How does a binder grip a surface made largely of loops, where nonpolar side chains, exposed backbone and charged groups lie side by side? It must cover the greasy parts without leaving polar groups stranded away from water. That is the problem posed by this site on an HMA domain-containing protein from Bacillaceae, and the binder here is a nanobody.

Target sequence: MMKAVLQIEPLGCAGCVKKIEDHLSQLNGVKSVNVFPQLGKVRMVFDQTKVNEERLEKTMSTLGFPVISIRN

Starting nanobody: EVQLVESGGGLVQAGGSLRLSCAASGRTSSILTMGWFRQAPGKERTFVARIVVSNGYTYYADSVKGRFTISRDNAKNTVYLQMNSLKPEDTAIYYCAAIVRTSSRSASRYWGQGTQVTVSS

Here is the predicted structure of the unmutated complex.
Amino acid sequence: MMKAVLQIEPLGCAGCVKKIEDHLSQLNGVKSVNVFPQLGKVRMVFDQTKVNEERLEKTMSTLGFPVISIRN
Amino acid sequence: EVQLVESGGGLVQAGGSLRLSCAASGRTSSILTMGWFRQAPGKERTFVARIVVSNGYTYYADSVKGRFTISRDNAKNTVYLQMNSLKPEDTAIYYCAAIVRTSSRSASRYWGQGTQVTVSS
Repeated sequence: MMKAVLQIEPLGCAGCVKKIEDHLSQLNGVKSVNVFPQLGKVRMVFDQTKVNEERLEKTMSTLGFPVISIRN
Repeated sequence: EVQLVESGGGLVQAGGSLRLSCAASGRTSSILTMGWFRQAPGKERTFVARIVVSNGYTYYADSVKGRFTISRDNAKNTVYLQMNSLKPEDTAIYYCAAIVRTSSRSASRYWGQGTQVTVSS
């Protein structure tokens, strides 16, 4: 299992949080998704043999929440 | 390498309307999102609205939903914030923001200088 924190712009809407949680959680290999909207952080736990950071970043970009940086 | 210039702030009575503009210049082809944040006196800068350049999706803070509308003129690299039904609580400095792609996995946030909006009761 691998941990990552995706930095995005801060969010101010509950629908934004739910959209992010729902789409990331459906990816095969994602174990947990925690969104901190005022900080603009998405904390992830995932199986790195099934999903990688590039796939997480692309998912966020497609939703319209571009990833500024990733920390492990 | 991206500059953002806001305009359209001012003094307005409660219930009134204002339209803010933000013109982007420089390396505008790498802009991923544009949007607005605001900062009231003594408070932190908070999200107001965002528009996604590639698909036009818009997002709003719950406190402004239904009253504010963000839009973009692609030809001019300009975003607008139409603010209707203004309340004294909307009084703040409004900042334009852009997220600009810097590499395949990173981006940078750019800010304008801000424009004052004052809503009197």

Residues are numbered sequentially along each chain, not by an antibody scheme. All structures, and all verdicts on whether binding rises, falls or holds steady, come from computation rather than measurement. Each variant is made from the best design so far and compared with it, and edits are always to the binder.

Is binding to the target enhanced by the T33S+R101A variant? Prediction: No, it is greatly diminished. In the starting design, T33 of CDR1 rests against target P66, and R101 of CDR3 forms a salt bridge with target E57. The edits remove a methyl group and a positive charge, and no reliable pose emerges. Either could be responsible.

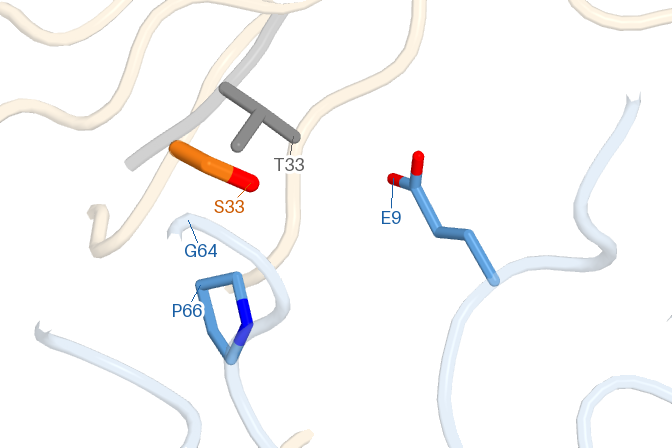
T33S near target E9, G64 and P66, with the old side chain gray, the new one orange and target residues blue. Each close-up shows one of several predicted models, with close polar atoms joined by dashes; some don't hold up in repeat predictions, and the text doesn't count them.

Does N55L+A107I make the association less stable? Prediction: Yes, far less stable. N55 in CDR2 only grazes target T62, while A107 in CDR3 makes a backbone-to-backbone hydrogen bond with target I68. Such pairing needs a close approach, which a bulky isoleucine might obstruct. The variant has no dependable pose, however, and the leucine may share the blame.

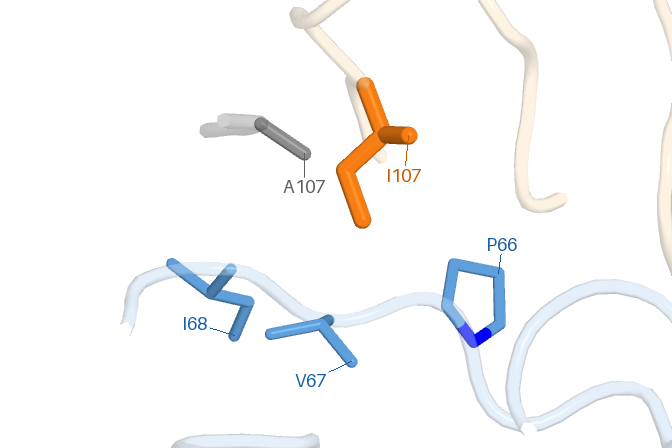
A107I beside target P66, V67 and I68.

True or false: with V52A, the binder no longer binds as well as the best design so far. Prediction: True, it binds less well. V52 in CDR2 lies against target G64, whose lack of a side chain leaves the backbone accessible. With alanine, the binder's placement becomes uncertain, suggesting that this version of the interface relies on valine's extra bulk.

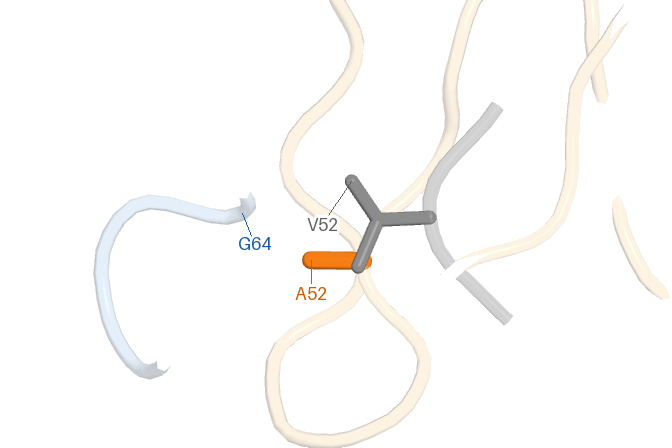
V52A beside target G64.

Which direction does affinity move with T33S+A107V? Prediction: Steeply downward. The edits alter the binder residues touching target P66 and pairing with target I68, and no convincing complex forms. Valine, like isoleucine, branches close to the backbone and may crowd that pairing, but the effect of serine cannot be separated out.

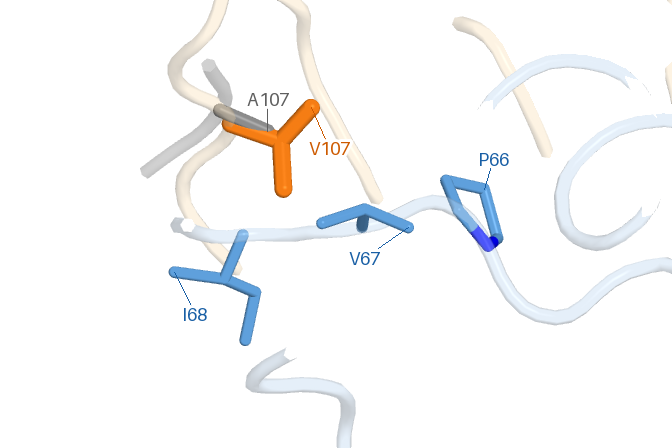
A107V beside target P66, V67 and I68.

Does the L32R+R101L variant hold on to the target more tightly? Prediction: Seemingly not; its grip loosens greatly. L32 in CDR1 offers a nonpolar surface to target P66, and R101 offers a charge to target E57. Exchanging the residue types plausibly mismatches both partners, though no trustworthy pose is available to show it.

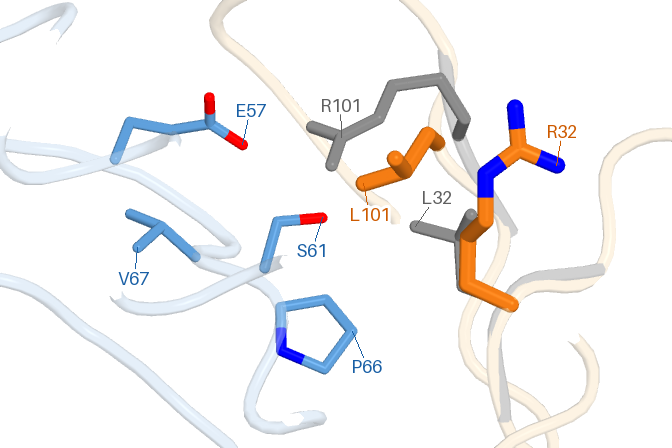
L32R+R101L laid onto the earlier design's pose, with target E57, S61, P66 and V67.

Does R50D+S106Y compromise recognition of the target? Prediction: Yes, severely. R50 in CDR2 forms a salt bridge with target E9, so aspartate would replace attraction with repulsion. S106 in CDR3 only brushes target V67 and I68, and tyrosine adds considerable bulk there. The variant finds no clear pose; charge reversal is a likely cause, but is not tested alone.

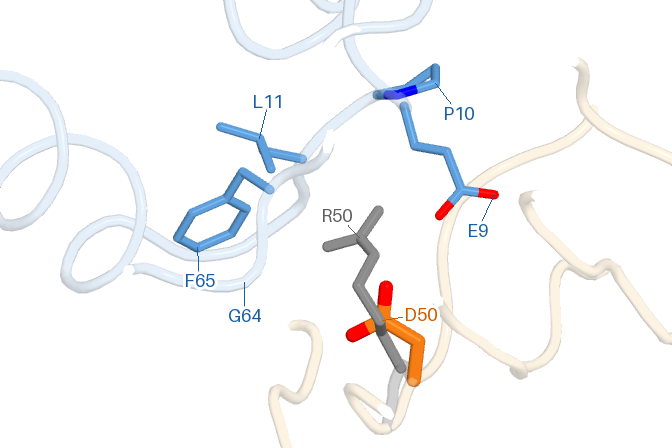
R50D laid onto the earlier design's pose, with target E9, P10, L11, G64 and F65.

Is binding enhanced by I99Y+S106T? Prediction: Yes, enhanced. In CDR3, I99 touches target E9, P66 and I68, whereas Y99 covers E9, P10 and I68, perhaps because a broad ring suits that surface. T106 makes only glancing contact with target I68.

The pose shifts as well. Binder T33 leaves P66 to pack against and hydrogen-bond with E9, and V52 reaches P66, while L32 loses P66 and framework F37 loses E9. The gain belongs to the pair of edits, and both are carried forward.

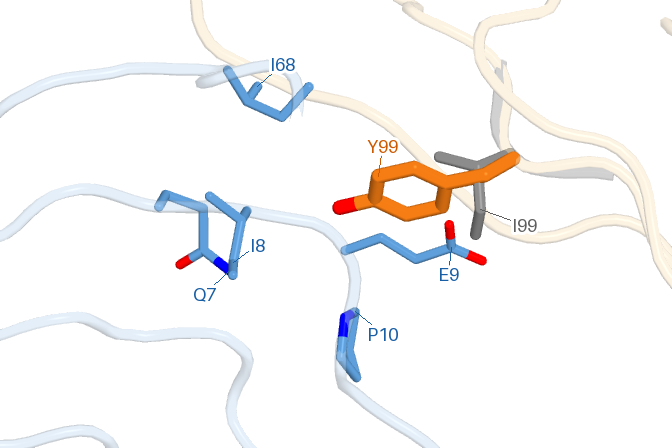
I99Y with the old binder laid onto the new pose, near target Q7, I8, E9, P10 and I68.

Does R101A+T102L make the association less stable? Prediction: Yes, it becomes less stable. In the shifted pose, R101 hydrogen-bonds to the backbone of target V67 and I68 and lies against I68. Alanine makes no lasting contact, and binder V52 also loses target P66. CDR3 position 102 has no persistent contact before or after, so losing arginine is the likelier explanation.

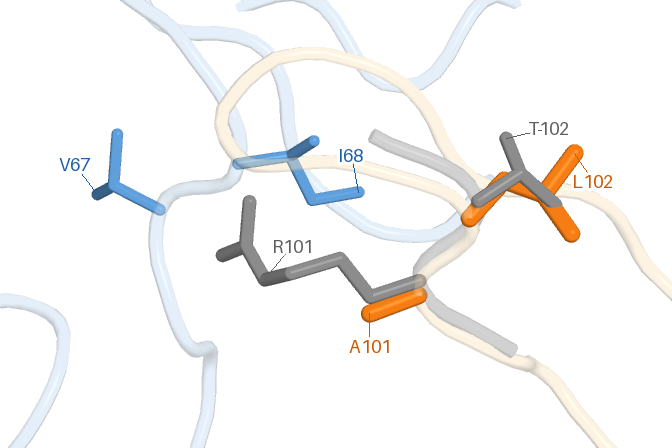
R101A+T102L with target V67 and I68.

True or false: with R50P+Y99F, the binder no longer binds as well. Prediction: True, it binds far less well, and no pose is dependable. Proline cannot supply R50's salt bridge to target E9 and may distort the binder's backbone. Phenylalanine keeps the ring that covers target E9, P10 and I68 but drops the hydroxyl, whose own importance remains unknown.

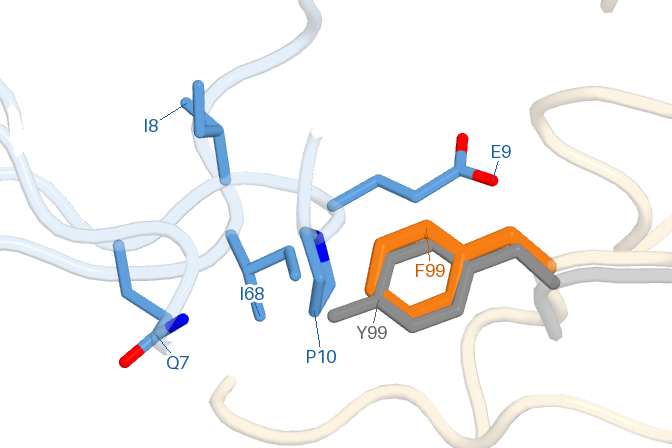
Y99F near target Q7, I8, E9, P10 and I68.

Which direction does affinity move with Y99I+R101F? Prediction: Sharply downward. The first edit removes the ring over target E9, P10 and I68. The second installs a side chain unable to hydrogen-bond to the backbone of target V67 and I68. The binder has no well-defined placement, and either loss could explain that.

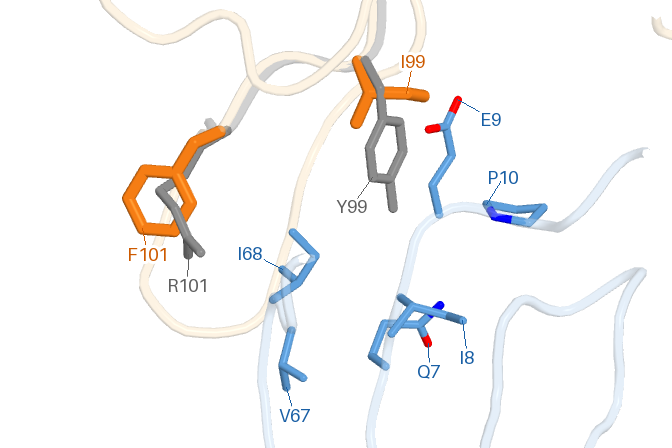
Y99I+R101F laid onto the earlier design's pose, with target E9, P10, V67 and I68 among the residues drawn.

Does the L32Y variant hold on more tightly? Prediction: Seemingly not; its grip is far looser. L32 now just skims target I68, whereas tyrosine settles against target P66 and the pose moves. Binder Y59 gains packing with K19, and Y99 and R101 gain hydrogen bonds to E9 and S61. However, T33 loses its hold on target E9, and framework F47 leaves G12. The new contacts apparently do not repay the displacement.

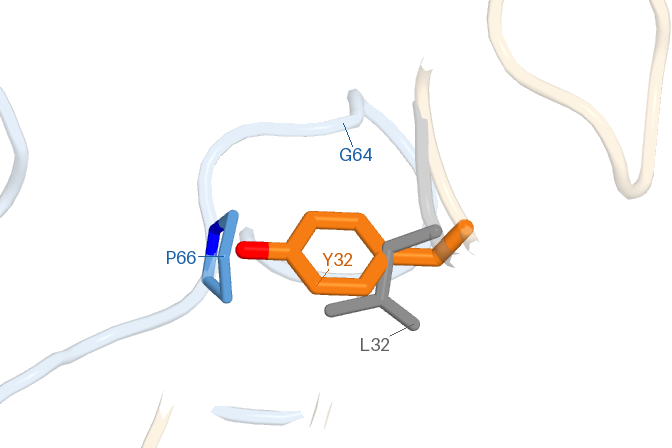
L32Y with the old binder laid onto the new pose, near target G64 and P66.

Does S104R compromise recognition? Prediction: No, recognition improves. This CDR3 position hardly meets target I68 with either side chain. Elsewhere, binder R50 gains a hydrogen bond to the backbone of target G64, while T33 loses its packing against E9. Local contacts do not explain the gain, which may be indirect. S104R is kept.

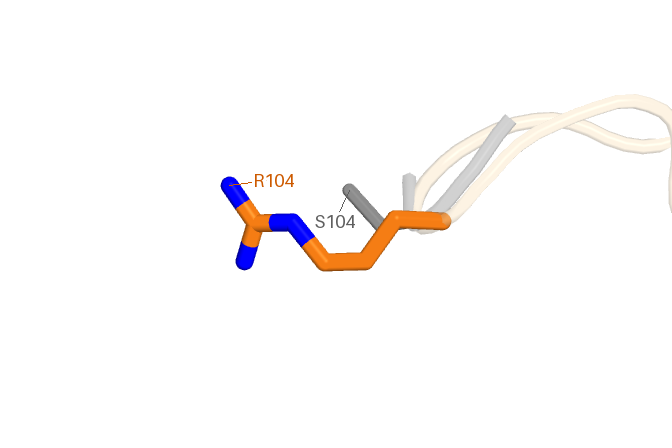
S104R, with no target residue close enough to be drawn.

Is binding enhanced by T106G? Prediction: No, diminished. Both residues are only marginally in contact with target I68, but the binder's neighboring R105 loses a hydrogen bond to the backbone of target I70. Glycine's flexibility may leave this stretch of CDR3 less well positioned.

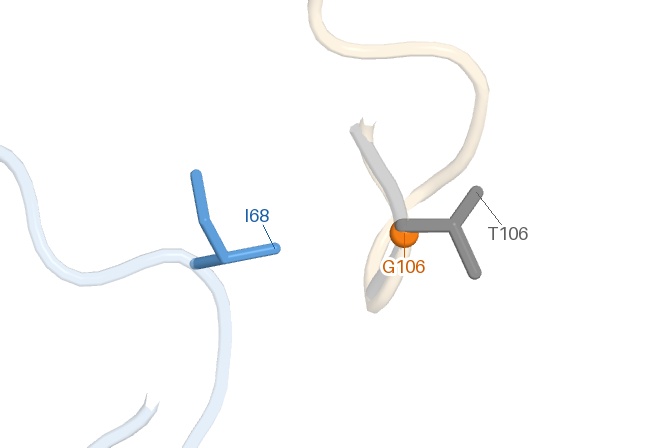
T106G beside target I68.

Does A107L make the association less stable? Prediction: Yes, much less stable. Leucine contacts target I68 just as alanine does, but binder Y99 loses P10 and I68, and R101 loses its hydrogen bond to the V67 backbone. This single edit suggests that extra bulk at 107 pries neighboring contacts apart, consistent with the earlier isoleucine and valine variants.

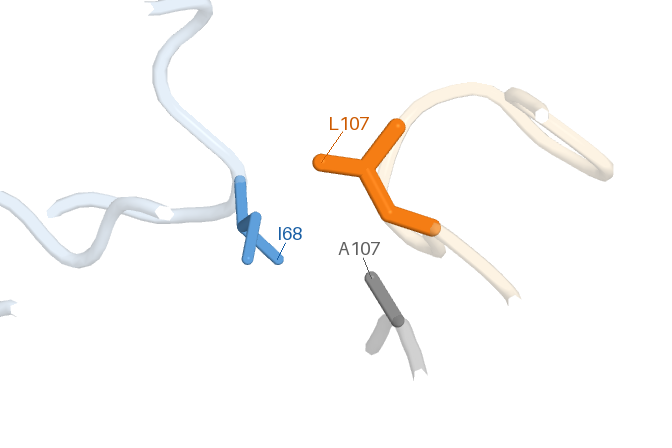
A107L beside target I68.

True or false: with V52A+Y57I, the binder no longer binds as well. Prediction: False; it binds better now. In CDR2, alanine retains valine's contact with target G64, and isoleucine retains tyrosine's contact with target L63. The partners are unchanged, so they do not explain the gain. Since V52A alone is unfavorable in the starting design, its effect seems to depend on its surroundings, whether I57 or the earlier edits. Both edits are carried forward.

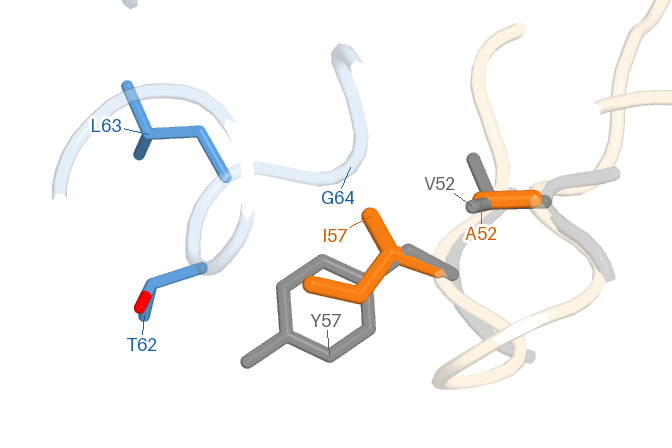
V52A+Y57I with target T62, L63 and G64.

Which direction does affinity move with I57W? Prediction: Far downward. Isoleucine sits against target L63, whereas tryptophan contacts target K19 instead. Over in CDR3, R101 loses its hydrogen bonds to the backbone of target V67 and I68. The large ring may fit poorly beside L63 and unsettle the wider interface.

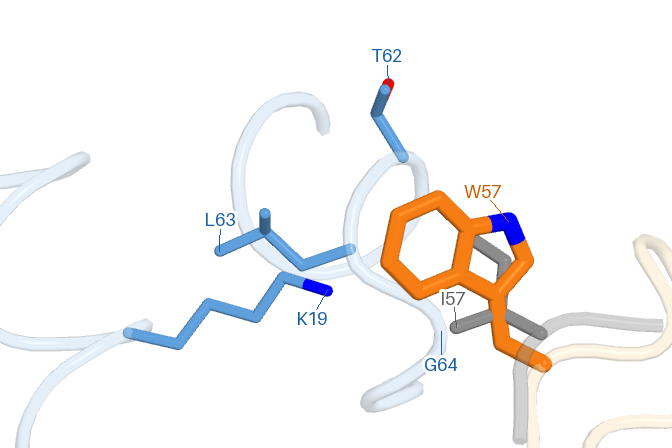
I57W with target K19, T62, L63 and G64.

Does the T33S+T106S variant hold on more tightly? Prediction: Seemingly not; its grip stays similar. S33 preserves the hydrogen bond to target E9, suggesting that the hydroxyl is what counts in this pose, and S106 still only grazes target I68. Binder R50 gains packing against E9, while L32 loses P66 and R101 loses its bond to the I68 backbone. Neither edit is kept.

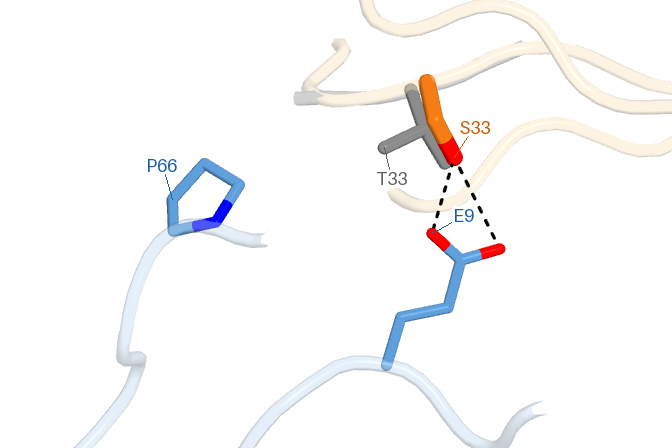
T33S beside target E9 and P66.

The best design overall combines V52A+Y57I+I99Y+S104R+S106T. It has a confidently modelled interface and is predicted to bind far better than the starting nanobody.

Final sequence: EVQLVESGGGLVQAGGSLRLSCAASGRTSSILTMGWFRQAPGKERTFVARIAVSNGITYYADSVKGRFTISRDNAKNTVYLQMNSLKPEDTAIYYCAAYVRTSRRTASRYWGQGTQVTVSS

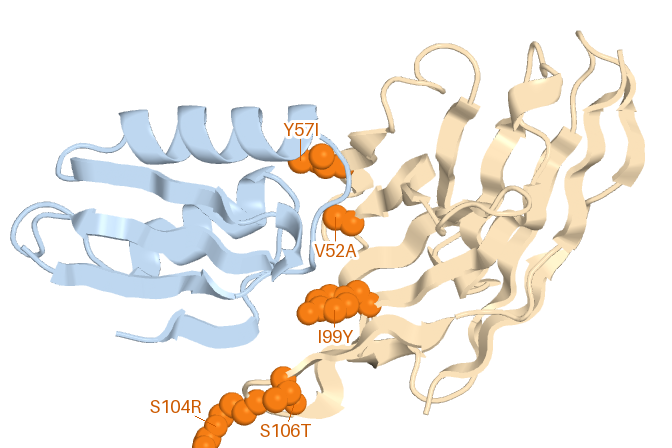
The whole final complex, with the target pale blue, the binder pale orange and side chains that differ from the start shown as orange spheres.

So what does this target want? The predictions favor surrounding its E9 with positive and hydrogen-bonding partners: binder R50 and R109 for salt bridges, and a small hydroxyl side chain at 33. They favor tyrosine at 99 across target E9, P10 and I68, and arginine at 101 to engage the backbone of V67 and I68.

Around the target's S61 to P66 stretch, the favored design uses binder N55 and Y59 for backbone hydrogen bonds, with Y59 also covering C16, K19 and F65. Compact nonpolar side chains do the packing: L32 on P66, A52 on G64 and I57 on L63. Framework F47 covers target G12 and C13. In CDR3, the predictions also favor arginine at 104, threonine or serine at 106, and alanine at 107.

They argue against tyrosine at 32, tryptophan at 57, glycine at 106 and added bulk at 107. Replacing R50 or R101 also looks costly, although those edits are only seen in combination with others.